The target was a mixed lineage kinase domain-containing protein from Rhizoctonia solani.

Target sequence: MDLGVPNEILGIVVAAARDIHKRSQDISVHRRQCTQMAQRCAELVNSLREQEDALENAKLREAVDELEGVLLKIRKKVFEWADLGRVKSFMRQEQVADDIDTFNGLLDTHINKFQILTSIELNRQQRKMDLYRQNDQEEMKEMLHKIIRSVDDLATAVGMRDDVPKLMQTIQEELKGEQPDTEKYQALRGGLDTLHVKTGILPPLTDRMIPNIWTRGNVH

Starting nanobody, numbered sequentially along the chain: QVQLQESGGGLVQAGGSLRLSCAGSGRTSILYTMAWFRQAPGKEREFVSSIELDDDSTVYRDSVKGRFTIARDNAANAVYLQMNSLKPEDTAVYYCAASRLFAPFGYWGQGTQVTVSS

All structures and outcomes described here were computed, and none was measured in the laboratory.

The first trial, Arg100Ser in CDR3, was predicted to diminish binding sharply relative to the starting nanobody, which served as the template. The arginine had lain against the target's Asn46 and Glu50, forming a hydrogen bond to the backbone of the former and a salt bridge with the latter. With serine, no reliable binding arrangement emerged, probably because so short and neutral a side chain could replace neither the reach nor the charge.

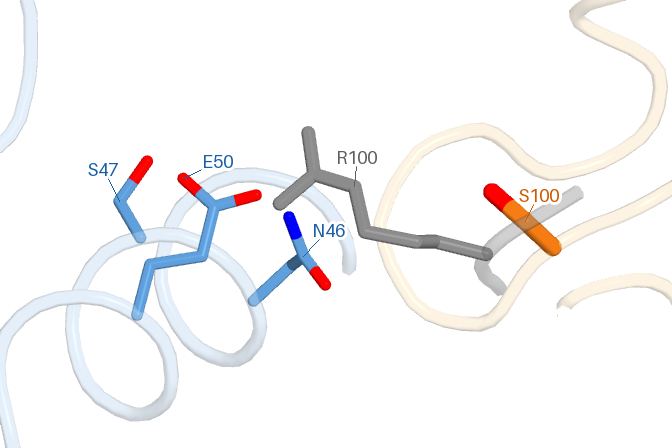
Arg100Ser near target Asn46, Ser47 and Glu50, with the old side chain in gray, the new one in orange and the target's residues in blue. Each close-up shows one of several predicted models, with close polar atoms joined by dashes; the text counts only contacts that most of the models share.

With Ala103Asn, also in CDR3, the modelled interaction became much weaker. The alanine had only grazed the target's Asn46, yet the variant could not be placed on the target with confidence. The position may have had little room for a larger side chain.

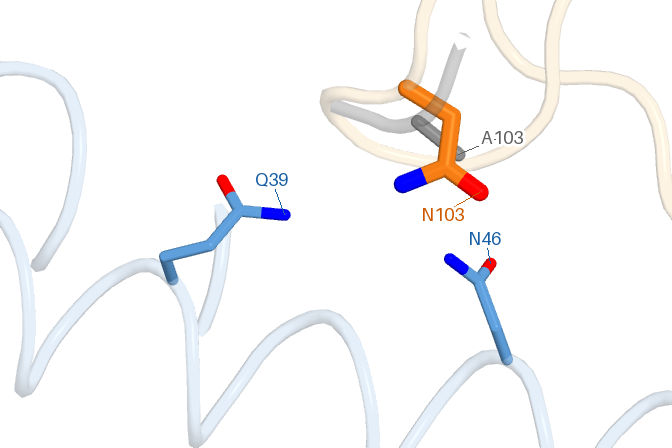
Ala103Asn beside target Gln39 and Asn46.

Glu52Trp, in CDR2, left predicted binding essentially unchanged, and the template was retained. Neither the glutamate nor the tryptophan made a consistent contact with the target, which may explain why so large a change in size and charge was tolerated.

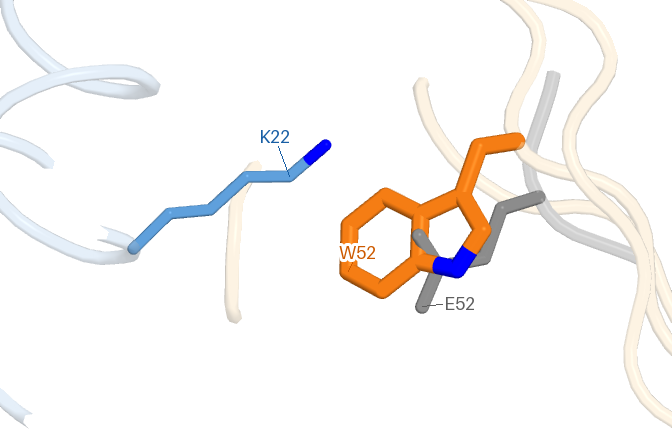
Glu52Trp shown with target Lys22.

The CDR1 variant Thr28Phe was expected to be a weaker binder. The threonine had rested on the target's Leu3, with a hydrogen bond joining its backbone to that of Gly4, whereas phenylalanine made no lasting contact. The binder's Tyr32 gained a hydrogen bond to target Arg49, but its Met34, Leu53 and Asp54 lost contacts with target Leu3, Gly4 and Lys22, respectively. The bulky ring appeared to disturb the fit against the target's N-terminal loop.

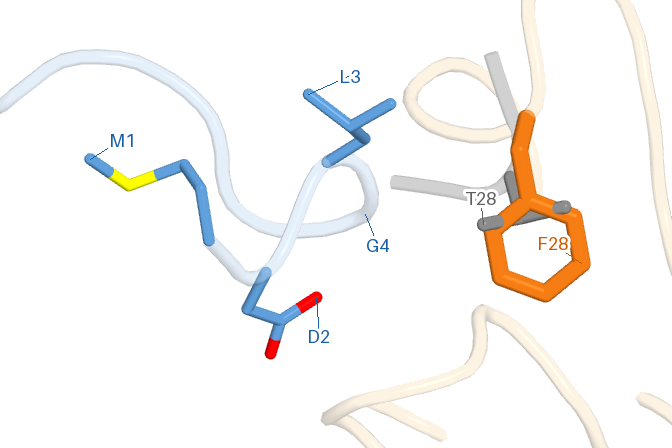
Thr28Phe alongside target Met1, Asp2, Leu3 and Gly4.

A large drop in predicted binding followed Glu52Ser, for which no dependable complex was obtained. The contacts did not explain this result, since the binder's glutamate had no steady partner on the target and tryptophan had been tolerated in its place.

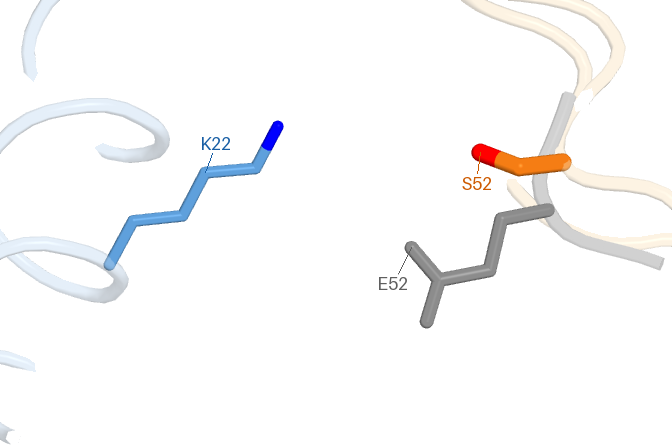
Glu52Ser shown with target Lys22.

Ile30Tyr, in CDR1, weakened the modelled interaction. The tyrosine preserved the isoleucine's contact with the target's Arg49 and extended to Glu50, and the binder's Tyr32 gained a hydrogen bond to Arg49. In CDR3, however, Leu101 lost its contact with target Arg18. The larger ring may have shifted the nanobody enough to cost more than it added.

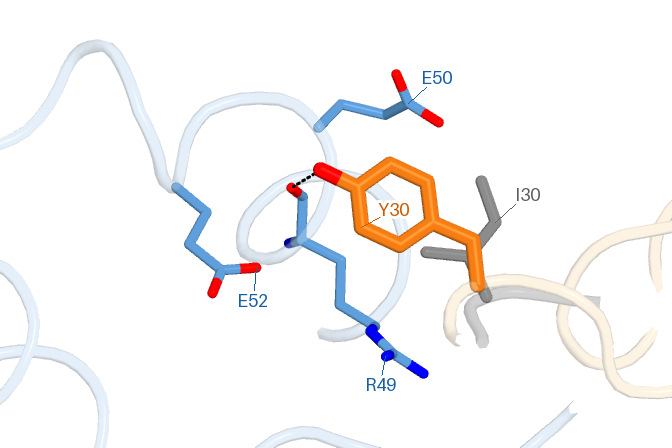
Ile30Tyr near target Arg49, Glu50 and Glu52.

Arg100Ala was predicted to diminish binding severely. Like serine, alanine could not reproduce the arginine's salt bridge to the target's Glu50 or its side-chain contacts with Asn46, and the position of the nanobody became uncertain. Both results pointed to a need for a long, positively charged side chain.

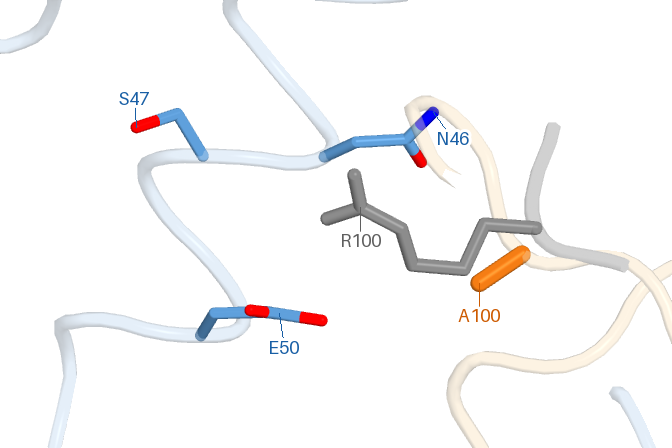
Arg100Ala, laid onto the template's pose, with target Asn46, Ser47 and Glu50.

The Leu31His variant was expected to be a far weaker binder. This CDR1 leucine had made only glancing contact with the target's Leu3 and Gly4, but histidine yielded no convincing complex. The leucine may have helped to shape its own loop in a way that a polar ring could not, although the contacts gave little evidence of the cause.

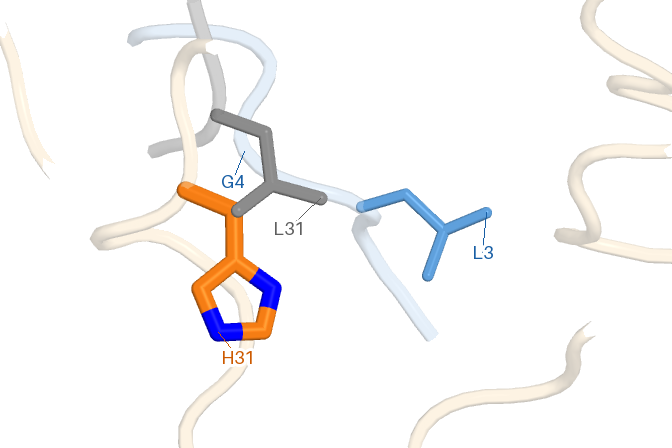
Leu31His beside target Leu3 and Gly4.

For Ala103Leu, the modelled interaction was again much weaker. In place of the alanine's marginal contact with the target's Asn46, there was no trustworthy binding arrangement at all. Because polar asparagine and nonpolar leucine had fared alike, size seemed a likelier constraint than polarity.

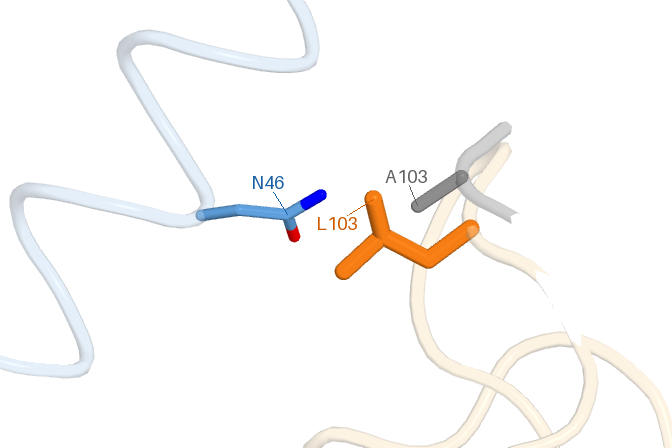
Ala103Leu beside target Asn46.

Leu101Met, in CDR3, was predicted to boost binding, and this variant became the template. The leucine had lain against the target's Ala17, Arg18 and Ala42. Methionine exchanged the Arg18 contact for one with Val14 while keeping the alanine contacts and the hydrogen bond from its backbone to Asn46. Its flexible, unbranched chain plausibly fitted better among these small hydrophobic residues on the target's helices. The binder's Glu52 also acquired a salt bridge with target Lys22.

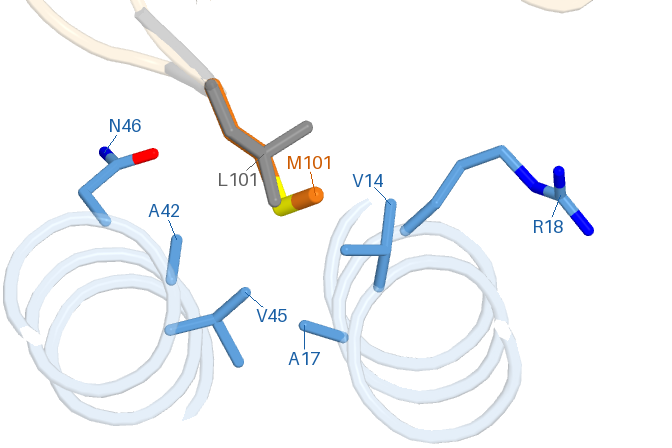
Leu101Met among target Val14, Ala17, Arg18, Ala42, Val45 and Asn46.

Predicted binding was about the same after Ser29Lys, in CDR1, so the substitution was not carried forward. The hydrogen bond to the target's Arg49 survived, as was reasonable for one made through the binder's backbone. The lysine added a contact with target Asp2, but the binder's Arg27 lost its salt bridge to target Asp53, and the gain and loss may have cancelled.

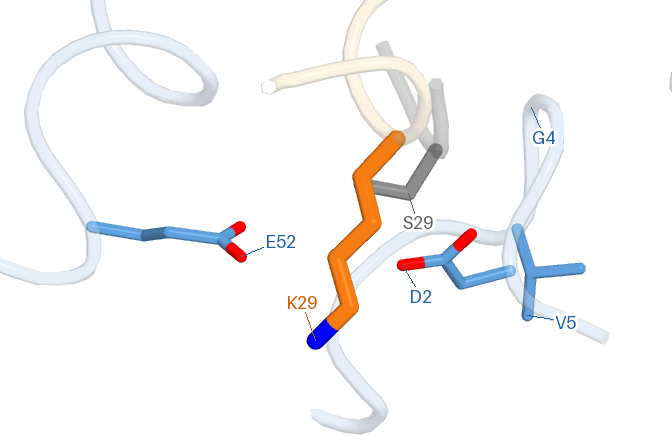
Ser29Lys near target Asp2, Gly4, Val5 and Glu52.

With Asp54Tyr, in CDR2, the modelled interaction grew stronger, and the variant carrying both Met101 and Tyr54 became the template. The aspartate had formed salt bridges with the target's Arg18 and Lys22, whereas the tyrosine lay against Ala15 and Arg18. The binder's Asp55 also lost its salt bridge to Lys22. Exposed ion pairs often contribute little because they compete with water, so covering the alanine and the long arginine side chain with an aromatic ring may have been worth more.

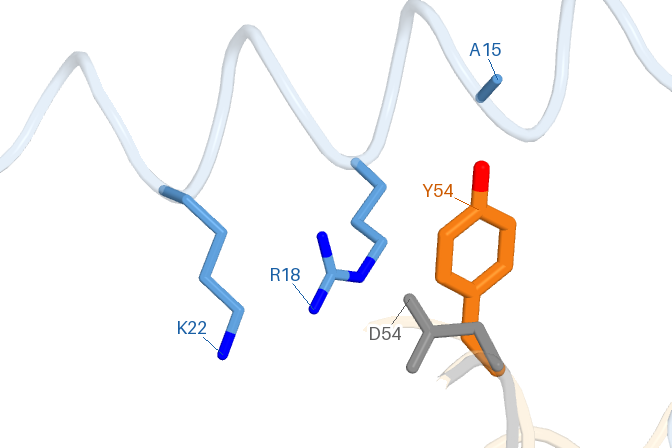
Asp54Tyr with target Ala15, Arg18 and Lys22.

Arg100Tyr was expected to give a much weaker binder than this template. Here the arginine had still rested on the target's Asn46 and paired with Glu50, and its replacement left no well-defined complex. Bulk therefore served no better than the small side chains of serine and alanine, which suggested that the charge, delivered on a flexible chain, was what mattered.

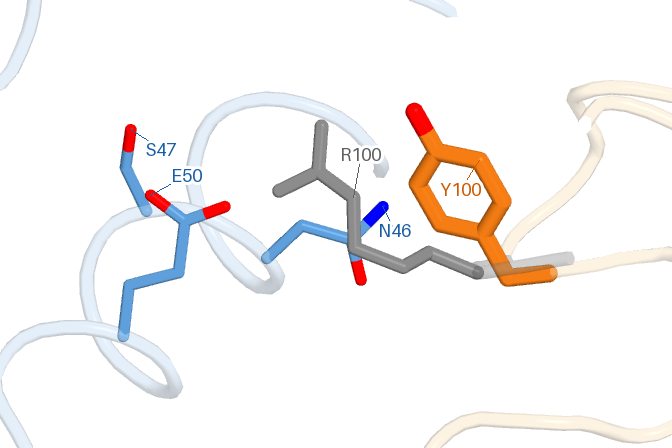
Arg100Tyr near target Asn46, Ser47 and Glu50.

Met101Phe greatly weakened the modelled interaction. The phenylalanine kept the contacts with the target's Ala17 and Ala42 and the backbone hydrogen bond to Asn46, but touched Arg18 instead of Val14, much as leucine had. The binder's Tyr32 and Phe102 both lost their packing against Arg18. Tyr32 instead met target Val14 and, along with the binder's Arg27, gained hydrogen bonding to target Arg49. The rigid ring was probably too broad for a site suited to aliphatic chains, forcing its neighbours to rearrange.

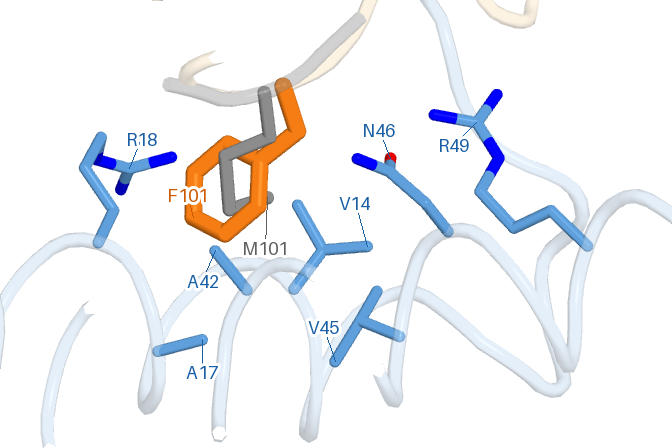
Met101Phe among target Val14, Ala17, Arg18, Ala42, Val45, Asn46 and Arg49.

At the adjacent CDR3 position, Phe102Gln was predicted to diminish binding substantially. The phenylalanine had been surrounded by the target's Arg18, His21, Lys22 and Ala42, with its backbone hydrogen-bonded to Gln39. Glutamine retained only the contacts with His21 and Ala42. Elsewhere, the binder's Tyr32 moved from target Arg18 to Val14, and its Asn77 gained a hydrogen bond to the backbone of target Met1. A narrower, polar side chain seemed unable to fill the space that the ring had occupied.

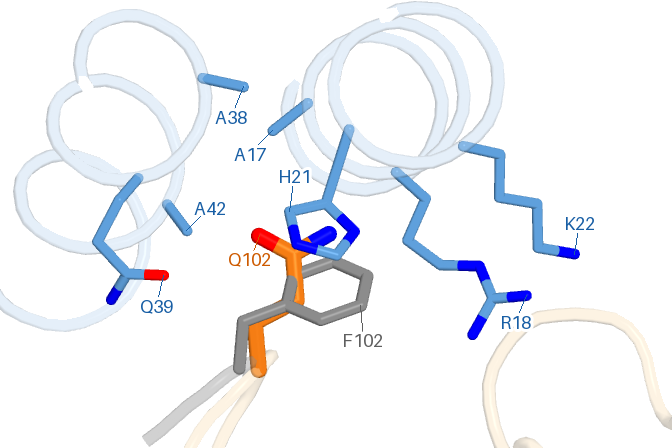
Phe102Gln with target Ala17, Arg18, His21, Lys22, Ala38, Gln39 and Ala42.

The Phe102Ser variant was likewise expected to be a far weaker binder, and it had no reliable placement on the target. Serine offered even less surface than glutamine to the target's Arg18, His21, Lys22 and Ala42, supporting the inference that the aromatic ring anchored CDR3.

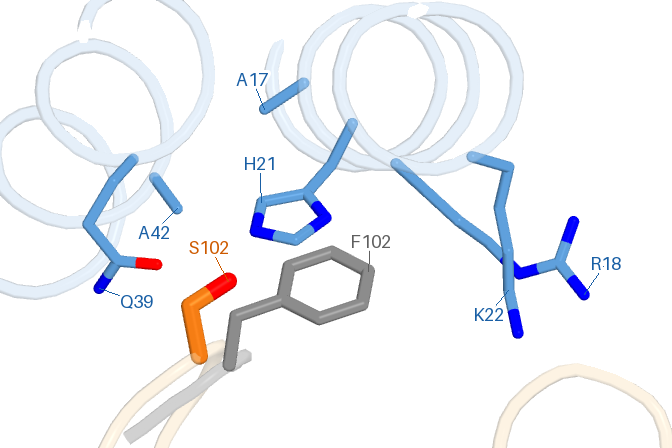
Phe102Ser, laid onto the template's pose, with target Ala17, Arg18, His21, Lys22, Gln39 and Ala42.

Leu53His, in CDR2, caused a steep fall in predicted binding. The leucine had nestled against the target's Leu3 and Gly4, but the histidine variant could not be positioned with confidence. A polar ring was presumably a poor partner for this nonpolar stretch of loop.

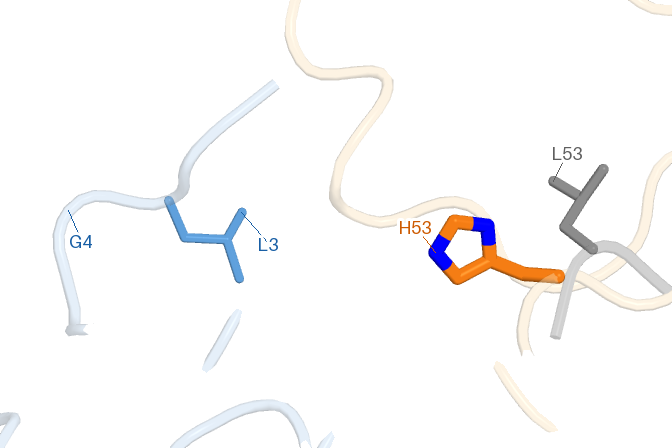
Leu53His beside target Leu3 and Gly4.

The best design overall was therefore the template carrying Leu101Met and Asp54Tyr. It was expected to be a much stronger binder than the starting nanobody, although its interface was modelled with only moderate confidence.

Final sequence: QVQLQESGGGLVQAGGSLRLSCAGSGRTSILYTMAWFRQAPGKEREFVSSIELYDDSTVYRDSVKGRFTIARDNAANAVYLQMNSLKPEDTAVYYCAASRMFAPFGYWGQGTQVTVSS

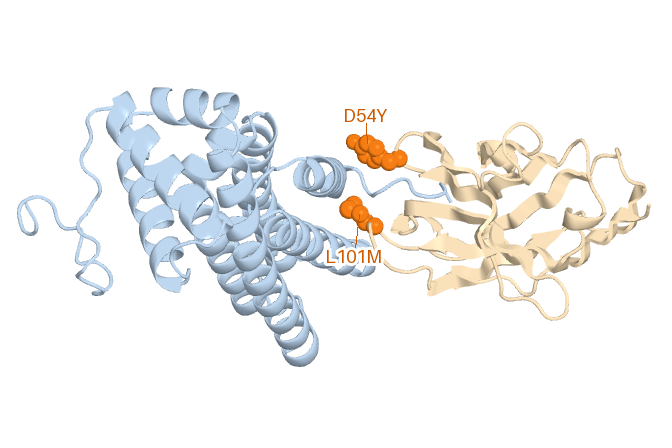
The whole final complex, with the target in pale blue, the binder in pale orange and the side chains that differ from the start as orange spheres.

Taken together, the predictions favored a binder that gripped the target's helices through CDR3. Position 100 called for arginine to pair with target Glu50, and position 101 for a flexible hydrophobic chain, best methionine, against target Val14, Ala17 and Ala42. Position 102 favored phenylalanine among target Arg18, His21, Lys22 and Ala42, while position 103 did best as a small alanine. In CDR2, tyrosine at position 54, lying over target Ala15 and Arg18, was preferred to aspartate, and the binder's Glu52 and Asp55 supplied the salt bridges to this basic patch in the final model. The target's N-terminal Leu3 and Gly4 were best met by the compact Thr28 and the hydrophobic Leu53, with the binder's Met34 and framework residues Arg72 and Asn77 also contacting Leu3.

The predictions argued against removing the charge at binder position 100, placing a small or polar residue at 102, or enlarging 103. They also disfavored aromatic rings at 28, 30 and 101, histidine at 31 and 53, and serine at 52. The computed gains came from better-fitting nonpolar surface against the target helix bearing Val14, Ala15 and Arg18, with the other anchors left in place.